# Minibinder variants against an Alteromonas GIY-YIG domain-containing protein

Target, a GIY-YIG domain-containing protein from Alteromonas: MSSNTHKRDNLCEAKAATAWYLYLIENRLGQLYTGITTDPKRRIAQHRGEKVGGAKALKGKSPLTFRAIFQLSNKSEAAVLECKVKKLTRTQKNNIIQSGKLELTNKDGTLTFNCIRAELVDSLPT

Starting minibinder: QRFPEDVPYEIRKKKNNNVTITLKAYKDGKQYRYSRPFPSKGRPYTEKELEELAEIAYREFKALQ

Folding the sequences together gives this model.
């Protein structure tokens, strides 16, 4: 009788929460670019020059490909992880891409996020 | 179907080795979160065990649909 109630207590509609993403983009030269956004589809279109506002580091370096995308819990985690990931070596970034895991460790423990497949970007909420 | 490829999730591992798995699902343009706690076994869960816990959480979430 109470098992469904227990499962329902775990479910929360996050209608007010804006999804934040961290991504790694590879350019035609094989270089990796780290960024965060609320809309990966819009952001890569900007980087490709299809919309205004792309990063100067990616200008003229198409094709651009998502190598990893992670949905994060909030803007603060996205900002912290962006800073950390930007400082990583190429080998460490490759490990993230190969494992499909992104970790954030603090005093309370470790958060691990799975990678979202790039072909699902068009179906993400905006 | 491979669970980790289709649904975004996060794993929170506490220092006491308690684990919470949170699924982040999309339905009808809305985001939903399902959080499932798993008490410590007295040791850290292995990576294989964590995958099994995520699968359990996923099946429970699907049963609520």
């Amino acid at each position: 009788m109470s098992s469904n109630t227990h499962k329902r207590d775990n479910l929360c509609e996050a209608k007010a929460a804006t999804a934040w993403y961290l991504y790694l983009i590879e350019n035609r030269l094989g270089q990796l670019y780290t960024g965060i956004t609320t809309d990966p589809k819009r952001r890569i279109a900007q980087h490709r020059g299809e919309k205004v506002g792309g990063a100067k580091a990616l200008k003229g370096k198409s094709p651009l490909t998502f190598r990893a995308i992670f949905q994060l819990s909030n803007k603060s985690e996205a900002a912290v992880l962006e800073c950390k990931v930007k400082k990583l070596t190429r080998t460490q970034k490759n490990n993230i891409i190969q494992s499909g895991k992104l970790e954030l460790t603090n005093k309370d423990g470790t958060l691990t996020f799975n990678c979202i497949r790039a072909e699902l970007v068009d179906s993400l909420p905006t | 179907q491979r669970f980790p490829e289709d649904v975004p999730y996060e794993i929170r591992k506490k220092k006491n080795n308690n684990v919470t798995i949170t699924l982040k699902a999309y339905k009808d343009g809305k985001q939903y979160r399902y959080s499932r706690p798993f008490p410590s076994k007295g040791r850290p869960y292995t990576e294989k065990e964590l995958e099994e816990l995520a699968e359990i959480a996923y099946r429970e979430f699907k049963a609520l649909q």

Every structure and binding outcome here was computed, not measured.

## Design 1: S35F

Relative to the starting sequence, S35F was predicted to bind far worse. Binder Ser35, in strand 3, had paired its backbone with target Asn10. The variant could not be placed reliably on the target, so it is only an inference that the bulky ring disturbed this pairing. The start remained the parent sequence, the best so far and the basis for further swaps.

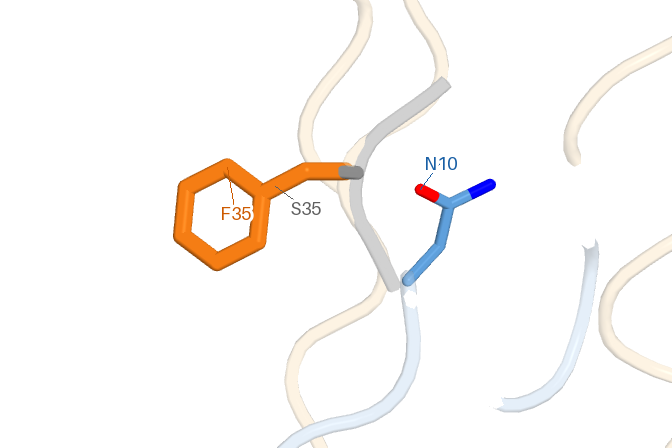
S35F laid onto the parent's pose near target Asn10, with the old side chain gray, the new one orange and the target blue. The close-ups each come from a single predicted structure, whose polar contacts are dashed; the discussion ignores those that don't recur across predictions.

## Design 2: D6E/E60R

With D6E/E60R, the binder was expected to bind about equally well, and the parent stayed. In the binder's opening loop, the longer Glu6 kept the salt bridge to target Arg117 and reached target Leu120. In its helix, Arg60 lost the contact Glu60 had made with target Lys7, perhaps through charge repulsion. Gains and losses may have cancelled.

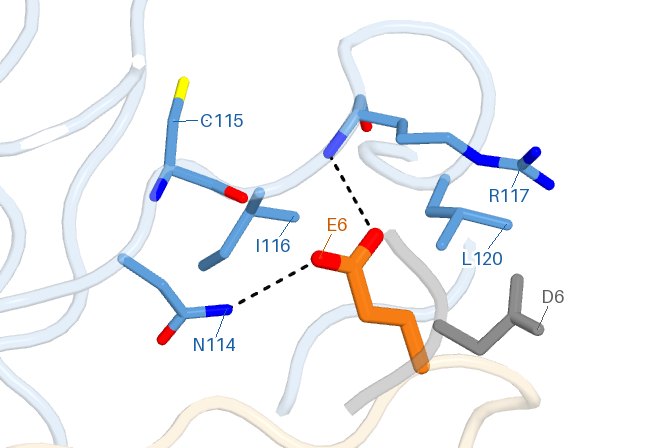
D6E beside target Asn114, Ile116, Arg117 and Leu120.

## Design 3: Y32W

Y32W was predicted to give a better binder and became the parent sequence. Binder Tyr32, in strand 3, had rested against target Glu13 alone, whereas tryptophan covered target Leu11, Cys12 and Glu13. Its larger ring plausibly buried more of this loop.

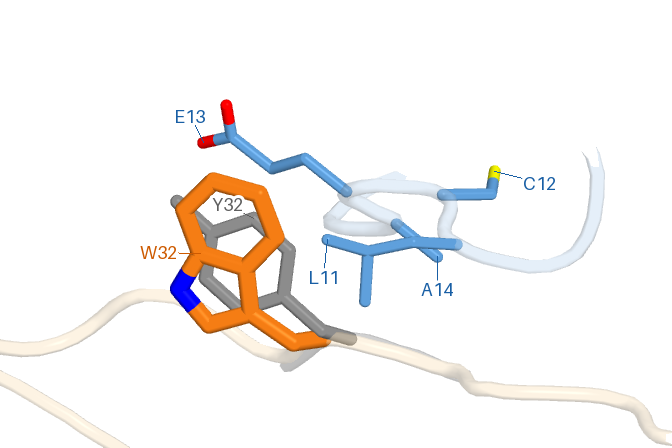
Y32W beside target Leu11, Cys12, Glu13 and Ala14.

## Design 4: Y9I/I11A

Owing to Y9I/I11A, the modelled complex weakened greatly, and both swaps were dropped. In strand 1, binder Tyr9 and Ile11 had made backbone hydrogen bonds with target Asn114 and Thr112, respectively. No dependable binding geometry emerged for the variant. Smaller side chains may have supported the strand less well, but neither swap was tested alone.

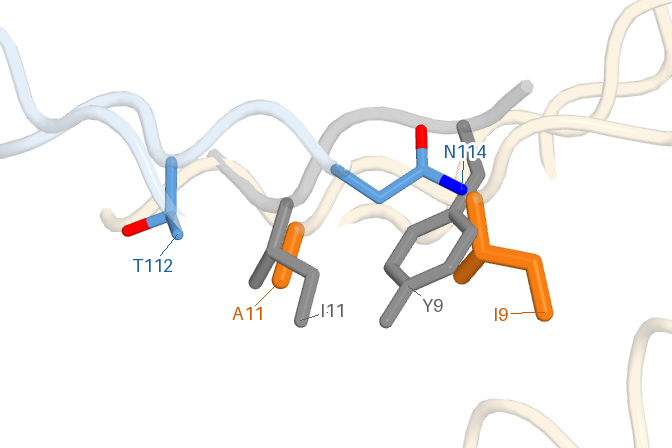
Y9I/I11A laid onto the parent's pose near target Thr112 and Asn114.

## Design 5: R12Y

R12Y in the binder gave better predicted binding than the parent and was carried forward. Binder Arg12, in strand 1, had touched only target Leu111, while tyrosine lay across target Gly109, Thr110 and Leu111. A flat ring probably suited this stretch of strand, where glycine leaves the backbone accessible.

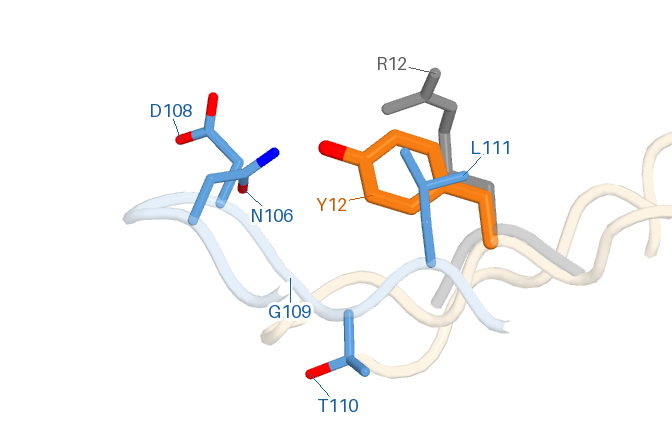
R12Y beside target Asn106, Gly109, Thr110 and Leu111.

## Design 6: D6W/E10W

Prediction placed D6W/E10W below the parent sequence, which was retained. Binder Trp6 exchanged the salt bridge with target Arg117 for contact with target Ile116 and Leu120. In strand 1, binder Trp10 still met target Leu111 and Phe113 but lacked glutamate's hydrogen bond to target Ser73. The added hydrophobic surface apparently did not repay the lost polar contacts.

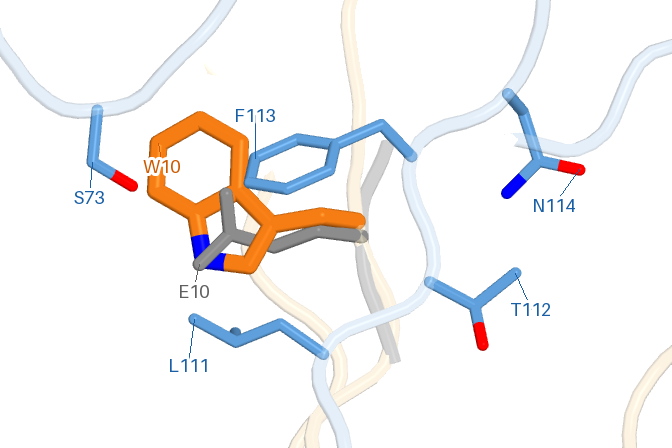
E10W beside target Ser73, Leu111 and Phe113.

## Design 7: P8F

Relative to the parent, P8F was predicted to bind about the same and was not kept. Binder Pro8, just before strand 1, had touched target Gln71 and Ile116, and phenylalanine also reached target Leu124. That gain may have been offset by the loss of hydrogen bonds from binder Tyr9 and Lys24 to the target backbone.

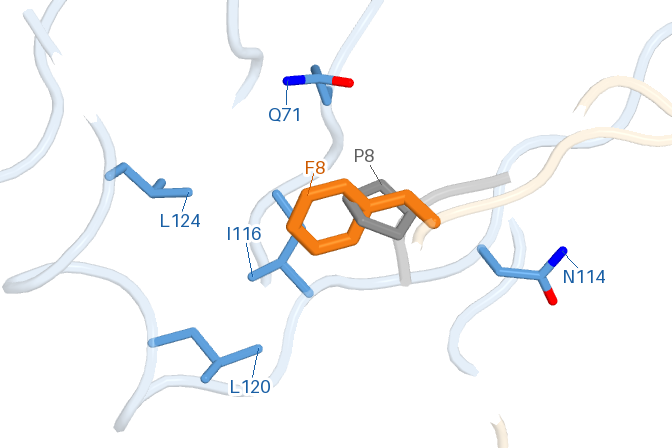
P8F beside target Gln71, Ile116 and Leu124.

## Design 8: E5N

With E5N, the binder was expected to bind about equally well, so the parent stood. Binder Glu5, in the opening loop, had only grazed target Arg117. Asparagine settled against that residue but, being neutral, could offer no salt bridge.

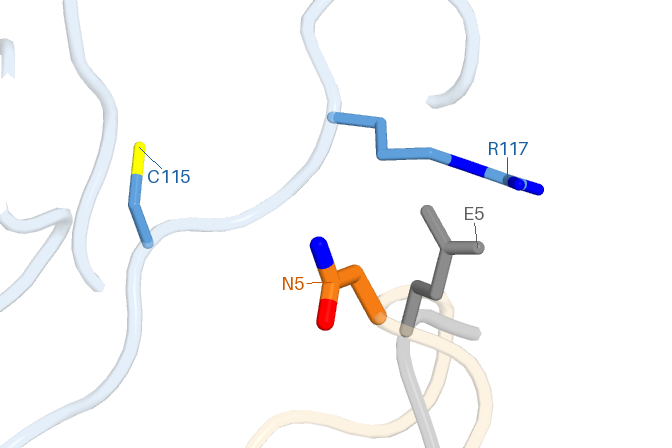
E5N beside target Cys115 and Arg117.

## Design 9: K24F/W32Y

K24F/W32Y was predicted to give a better binder and became the parent sequence. In strand 2, binder Phe24 traded lysine's hydrogen bond to the backbone of target Gln71 for ring contact with target Gln71 and Ser73. Binder Arg33 gained a hydrogen bond to the backbone of target Ser73, and the restored binder Tyr32 touched target Glu13 and Ala14. Since tryptophan had outranked tyrosine in design 3, Phe24 seemed the likelier contributor, although no variant isolated it.

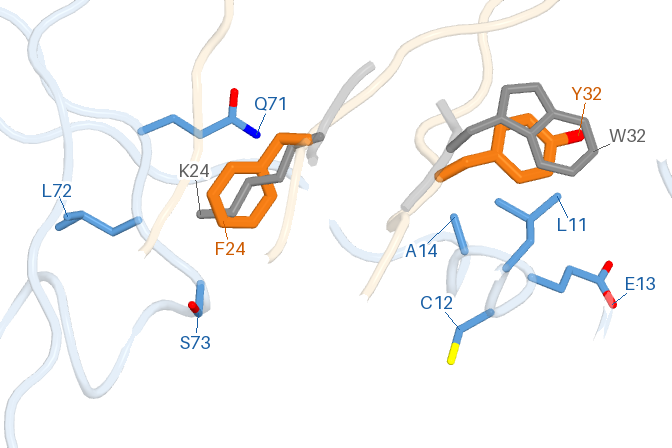
K24F/W32Y with target Leu11 to Ala14 and Gln71 to Ser73.

## Design 10: L64F

Owing to L64F, the modelled complex weakened, and leucine was retained. Binder Leu64, near the end of the helix, had leaned on target Lys7, while phenylalanine met target Leu11 instead. Elsewhere, binder Glu5 stopped packing against target Arg117. These contacts did not clearly explain the decline.

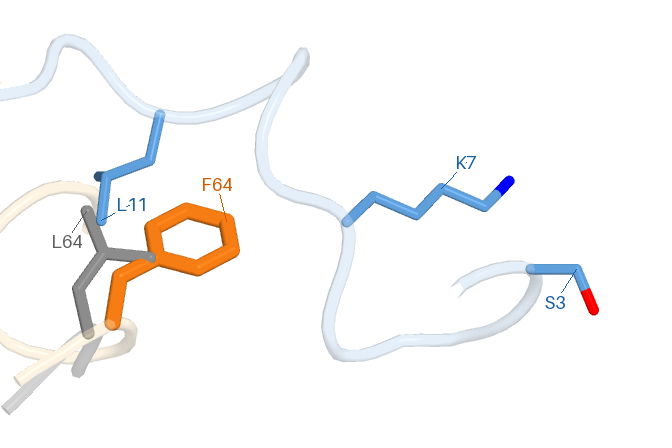
L64F beside target Ser3, Lys7 and Leu11.

## Design 11: P8Q/Y12H

P8Q/Y12H in the binder gave far poorer predicted binding and was discarded. Binder Gln8 lost proline's contact with target Ile116, and binder His12 kept target Leu111 but no longer covered Gly109 and Thr110. The binder shifted, and its Asp6 lost the salt bridge to target Arg117. Both swaps reduced packing, so either could have been responsible.

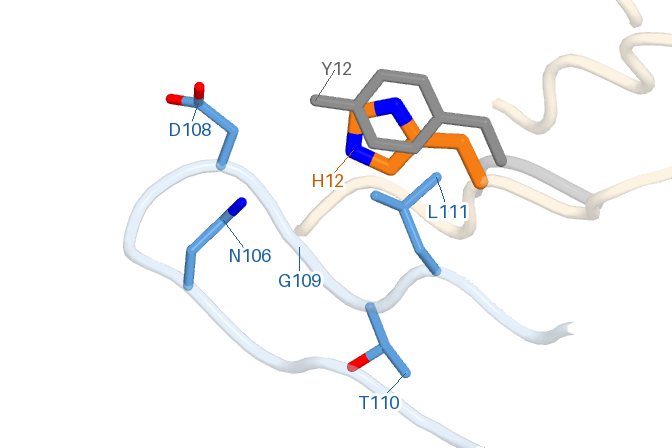
Y12H beside target Asn106, Gly109, Thr110 and Leu111.

## Design 12: P8F

Prediction placed P8F far below the current parent, so proline stayed. Binder Phe8 still touched target Gln71 and Ile116, but the binder moved, and its opening loop lost contacts with target Asn114 and Arg117. The same swap had been neutral before K24F/W32Y, a reminder that tolerance depends on the surrounding sequence. Perhaps two phenylalanines crowded each other near target Gln71.

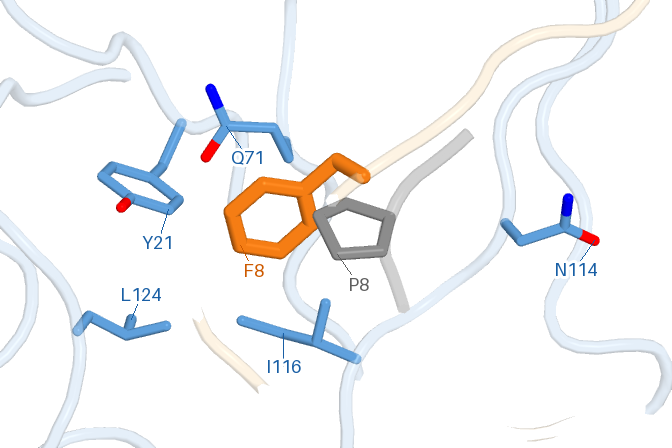
P8F beside target Tyr21, Gln71, Ile116 and Leu124.

## Design 13: P4A/F24Y

Relative to the parent, P4A/F24Y was predicted to bind worse and was dropped. Binder Ala4 lost the loop's backbone hydrogen bond from that position to target Asn114. Binder Tyr24 hydrogen-bonded to target Ser73 but left target Gln71, and binder Arg33 lost its own bond to that serine's backbone. One new hydrogen bond apparently could not cover these losses.

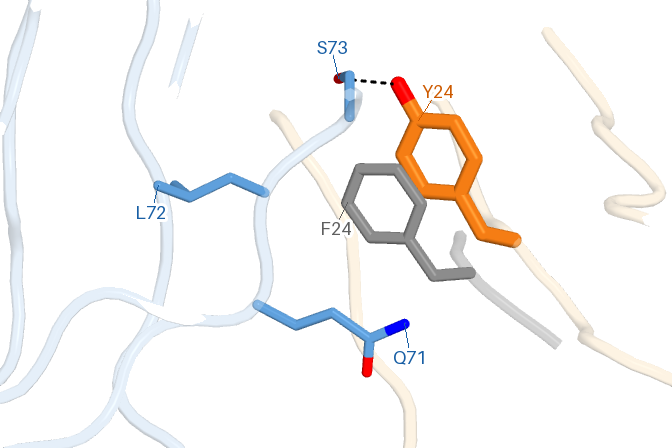
F24Y beside target Gln71, Leu72 and Ser73.

## Design 14: I11F/Y32F

With I11F/Y32F, the binder was expected to bind far worse, and the parent stayed. Binder Phe11 kept its backbone pairing with target Thr112 and added packing there, while binder Phe32 held target Glu13 but lost Ala14. The opening loop also lost contacts with target Asn114 and Arg117, suggesting a disturbance beyond the swapped sites.

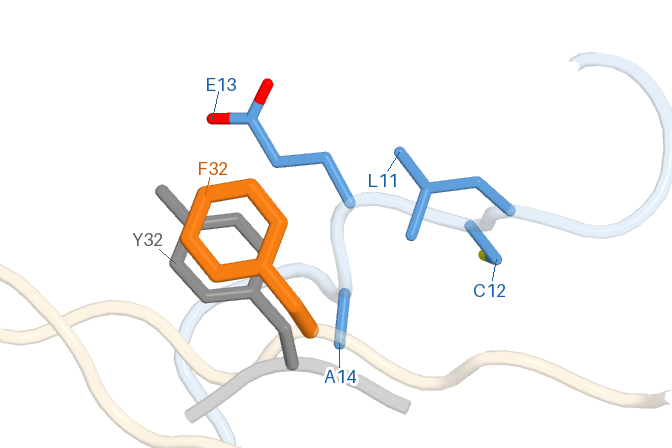
Y32F beside target Leu11, Cys12, Glu13 and Ala14.

## Design 15: E5G/Y12R

E5G/Y12R was predicted to give a far worse binder and was set aside. Binder Gly5 lost both the backbone hydrogen bond and the packing with target Arg117, possibly because glycine loosened the loop. Binder Arg12 again touched only target Leu111. That agreed with design 5, although the glycine may have shared the cost.

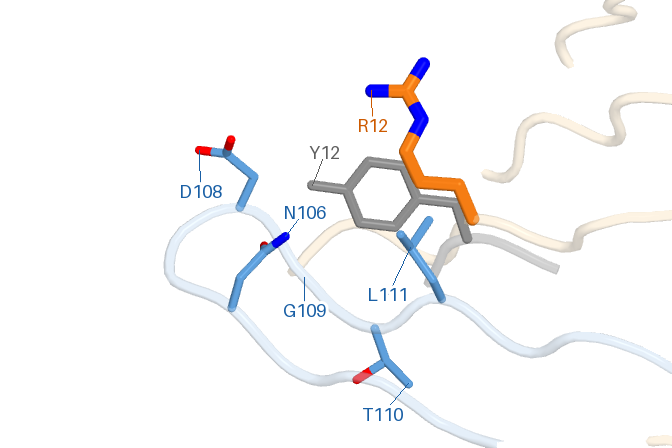
Y12R beside target Gly109, Thr110 and Leu111.

## Design 16: Y26L/Y34M

Owing to Y26L/Y34M, the modelled complex weakened, and both tyrosines stayed. Binder Leu26, in strand 2, kept contact with target Pro125 and added Gln71. Binder Met34, in strand 3, held target Leu11 but lost Asn10. Neighboring binder Arg33 lost its hydrogen bond to target Ser73, so the rings may have helped position the sheet.

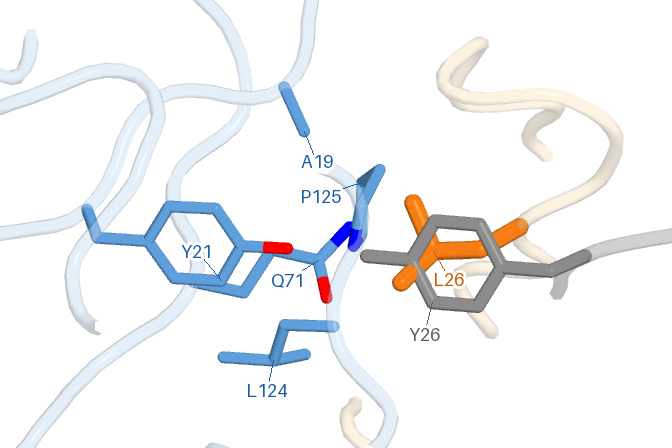
Y26L beside target Gln71, Leu124 and Pro125.

## Design 17: E5D/E10Y

E5D/E10Y in the binder gave better predicted binding and became the parent sequence. Binder Asp5 kept its backbone bond to target Arg117 and took over the salt bridge from binder Asp6. Binder Tyr10 lay against target Ser73, Leu111 and Phe113, giving up a hydrogen bond to the serine but removing a negative charge near target Glu77. Either a better-anchored loop or reduced repulsion could explain the gain. Tryptophan at binder position 10 had fared differently in design 6, but with another partner swap and parent.

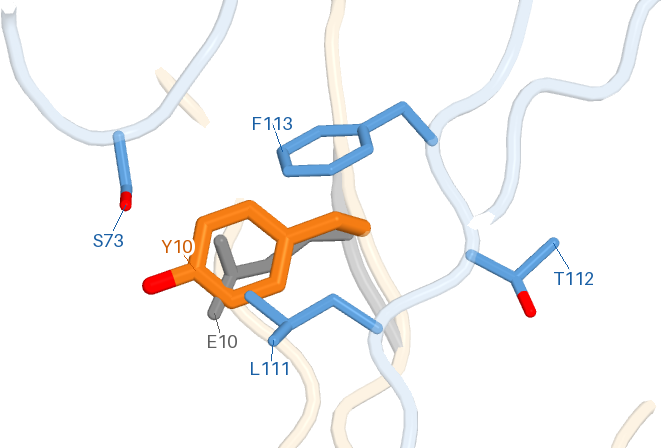
E10Y beside target Ser73, Leu111 and Phe113.

## Design 18: V7L/K14I

Prediction placed V7L/K14I far below the parent, and neither swap was kept. Binder Val7, in the opening loop, had only brushed target Ile116, and binder Lys14, in strand 1, had rested on target Asp108. Losing a positive charge beside that aspartate may have mattered, but the variant's placement was too uncertain to tell.

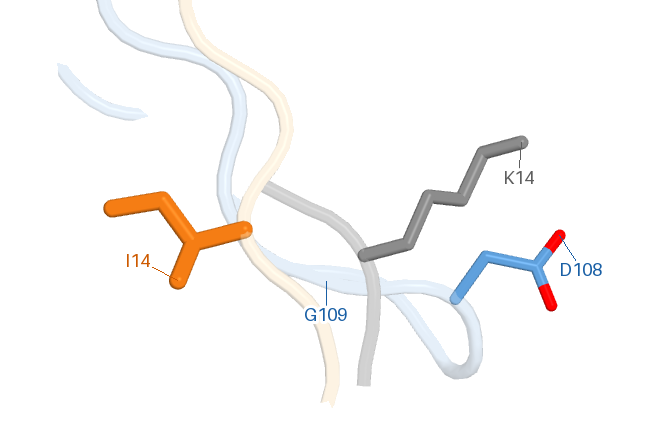
K14I laid onto the parent's pose near target Asp108 and Gly109.

## Design 19: R33L

Relative to the parent, R33L was predicted to bind far worse, so arginine stayed. Binder Arg33, in strand 3, had hydrogen-bonded to the backbone of target Ser73, which a leucine side chain cannot do. Leu33 paired its backbone with target Cys12 instead, while binder Asp5 and Tyr9 lost their backbone bonds to target Arg117 and Asn114. The arginine may have steadied the wider interface.

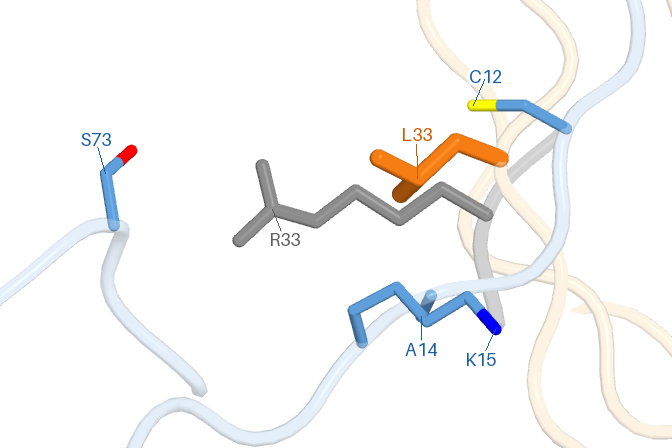
R33L beside target Cys12, Ala14 and Ser73.

## What the predictions favored

Design 17 was the best overall. It differed from the start by E5D/E10Y/R12Y/K24F and was predicted to bind far better, with a confidently modelled interface.

Final sequence: QRFPDDVPYYIYKKKNNNVTITLFAYKDGKQYRYSRPFPSKGRPYTEKELEELAEIAYREFKALQ

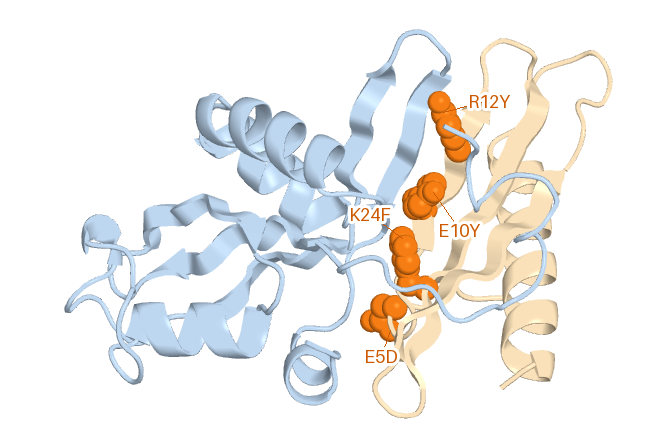
The whole final complex, with the target pale blue, the binder pale orange and the side chains that differ from the start as orange spheres.

The predictions favored a binder strand paired along the target's own, with binder Tyr9, Ile11 and Lys13 bonded to the backbone of target Asn114, Thr112 and Thr110. The clearest side-chain preference was tyrosine at binder position 12, covering target Gly109 to Leu111 and, in the final model, hydrogen-bonding to target Asn106. Single swaps also supported a long hydrogen-bond donor, binder Arg33, near target Ser73, and compact binder Pro8 against target Gln71 and Ile116.

Three further preferences rested on paired swaps: a short acid at binder position 5 facing target Arg117, an uncharged tyrosine at position 10 over target Leu111 and Phe113, and phenylalanine at position 24 against target Gln71. Binder tyrosines 26, 32 and 34 added packing on target Pro125, Glu13 and Leu11, and tryptophan at 32 had helped in an earlier parent.

On the binder, the predictions disfavored phenylalanine at positions 35 and 64, and at 8 once K24F/W32Y was present, as well as leucine at 33. Pairs that replaced Tyr9, Ile11, Tyr12 or Lys14 all fared far worse. Added bulk was a poor trade when it cost the binder its modelled hold on target Asn114 and Arg117.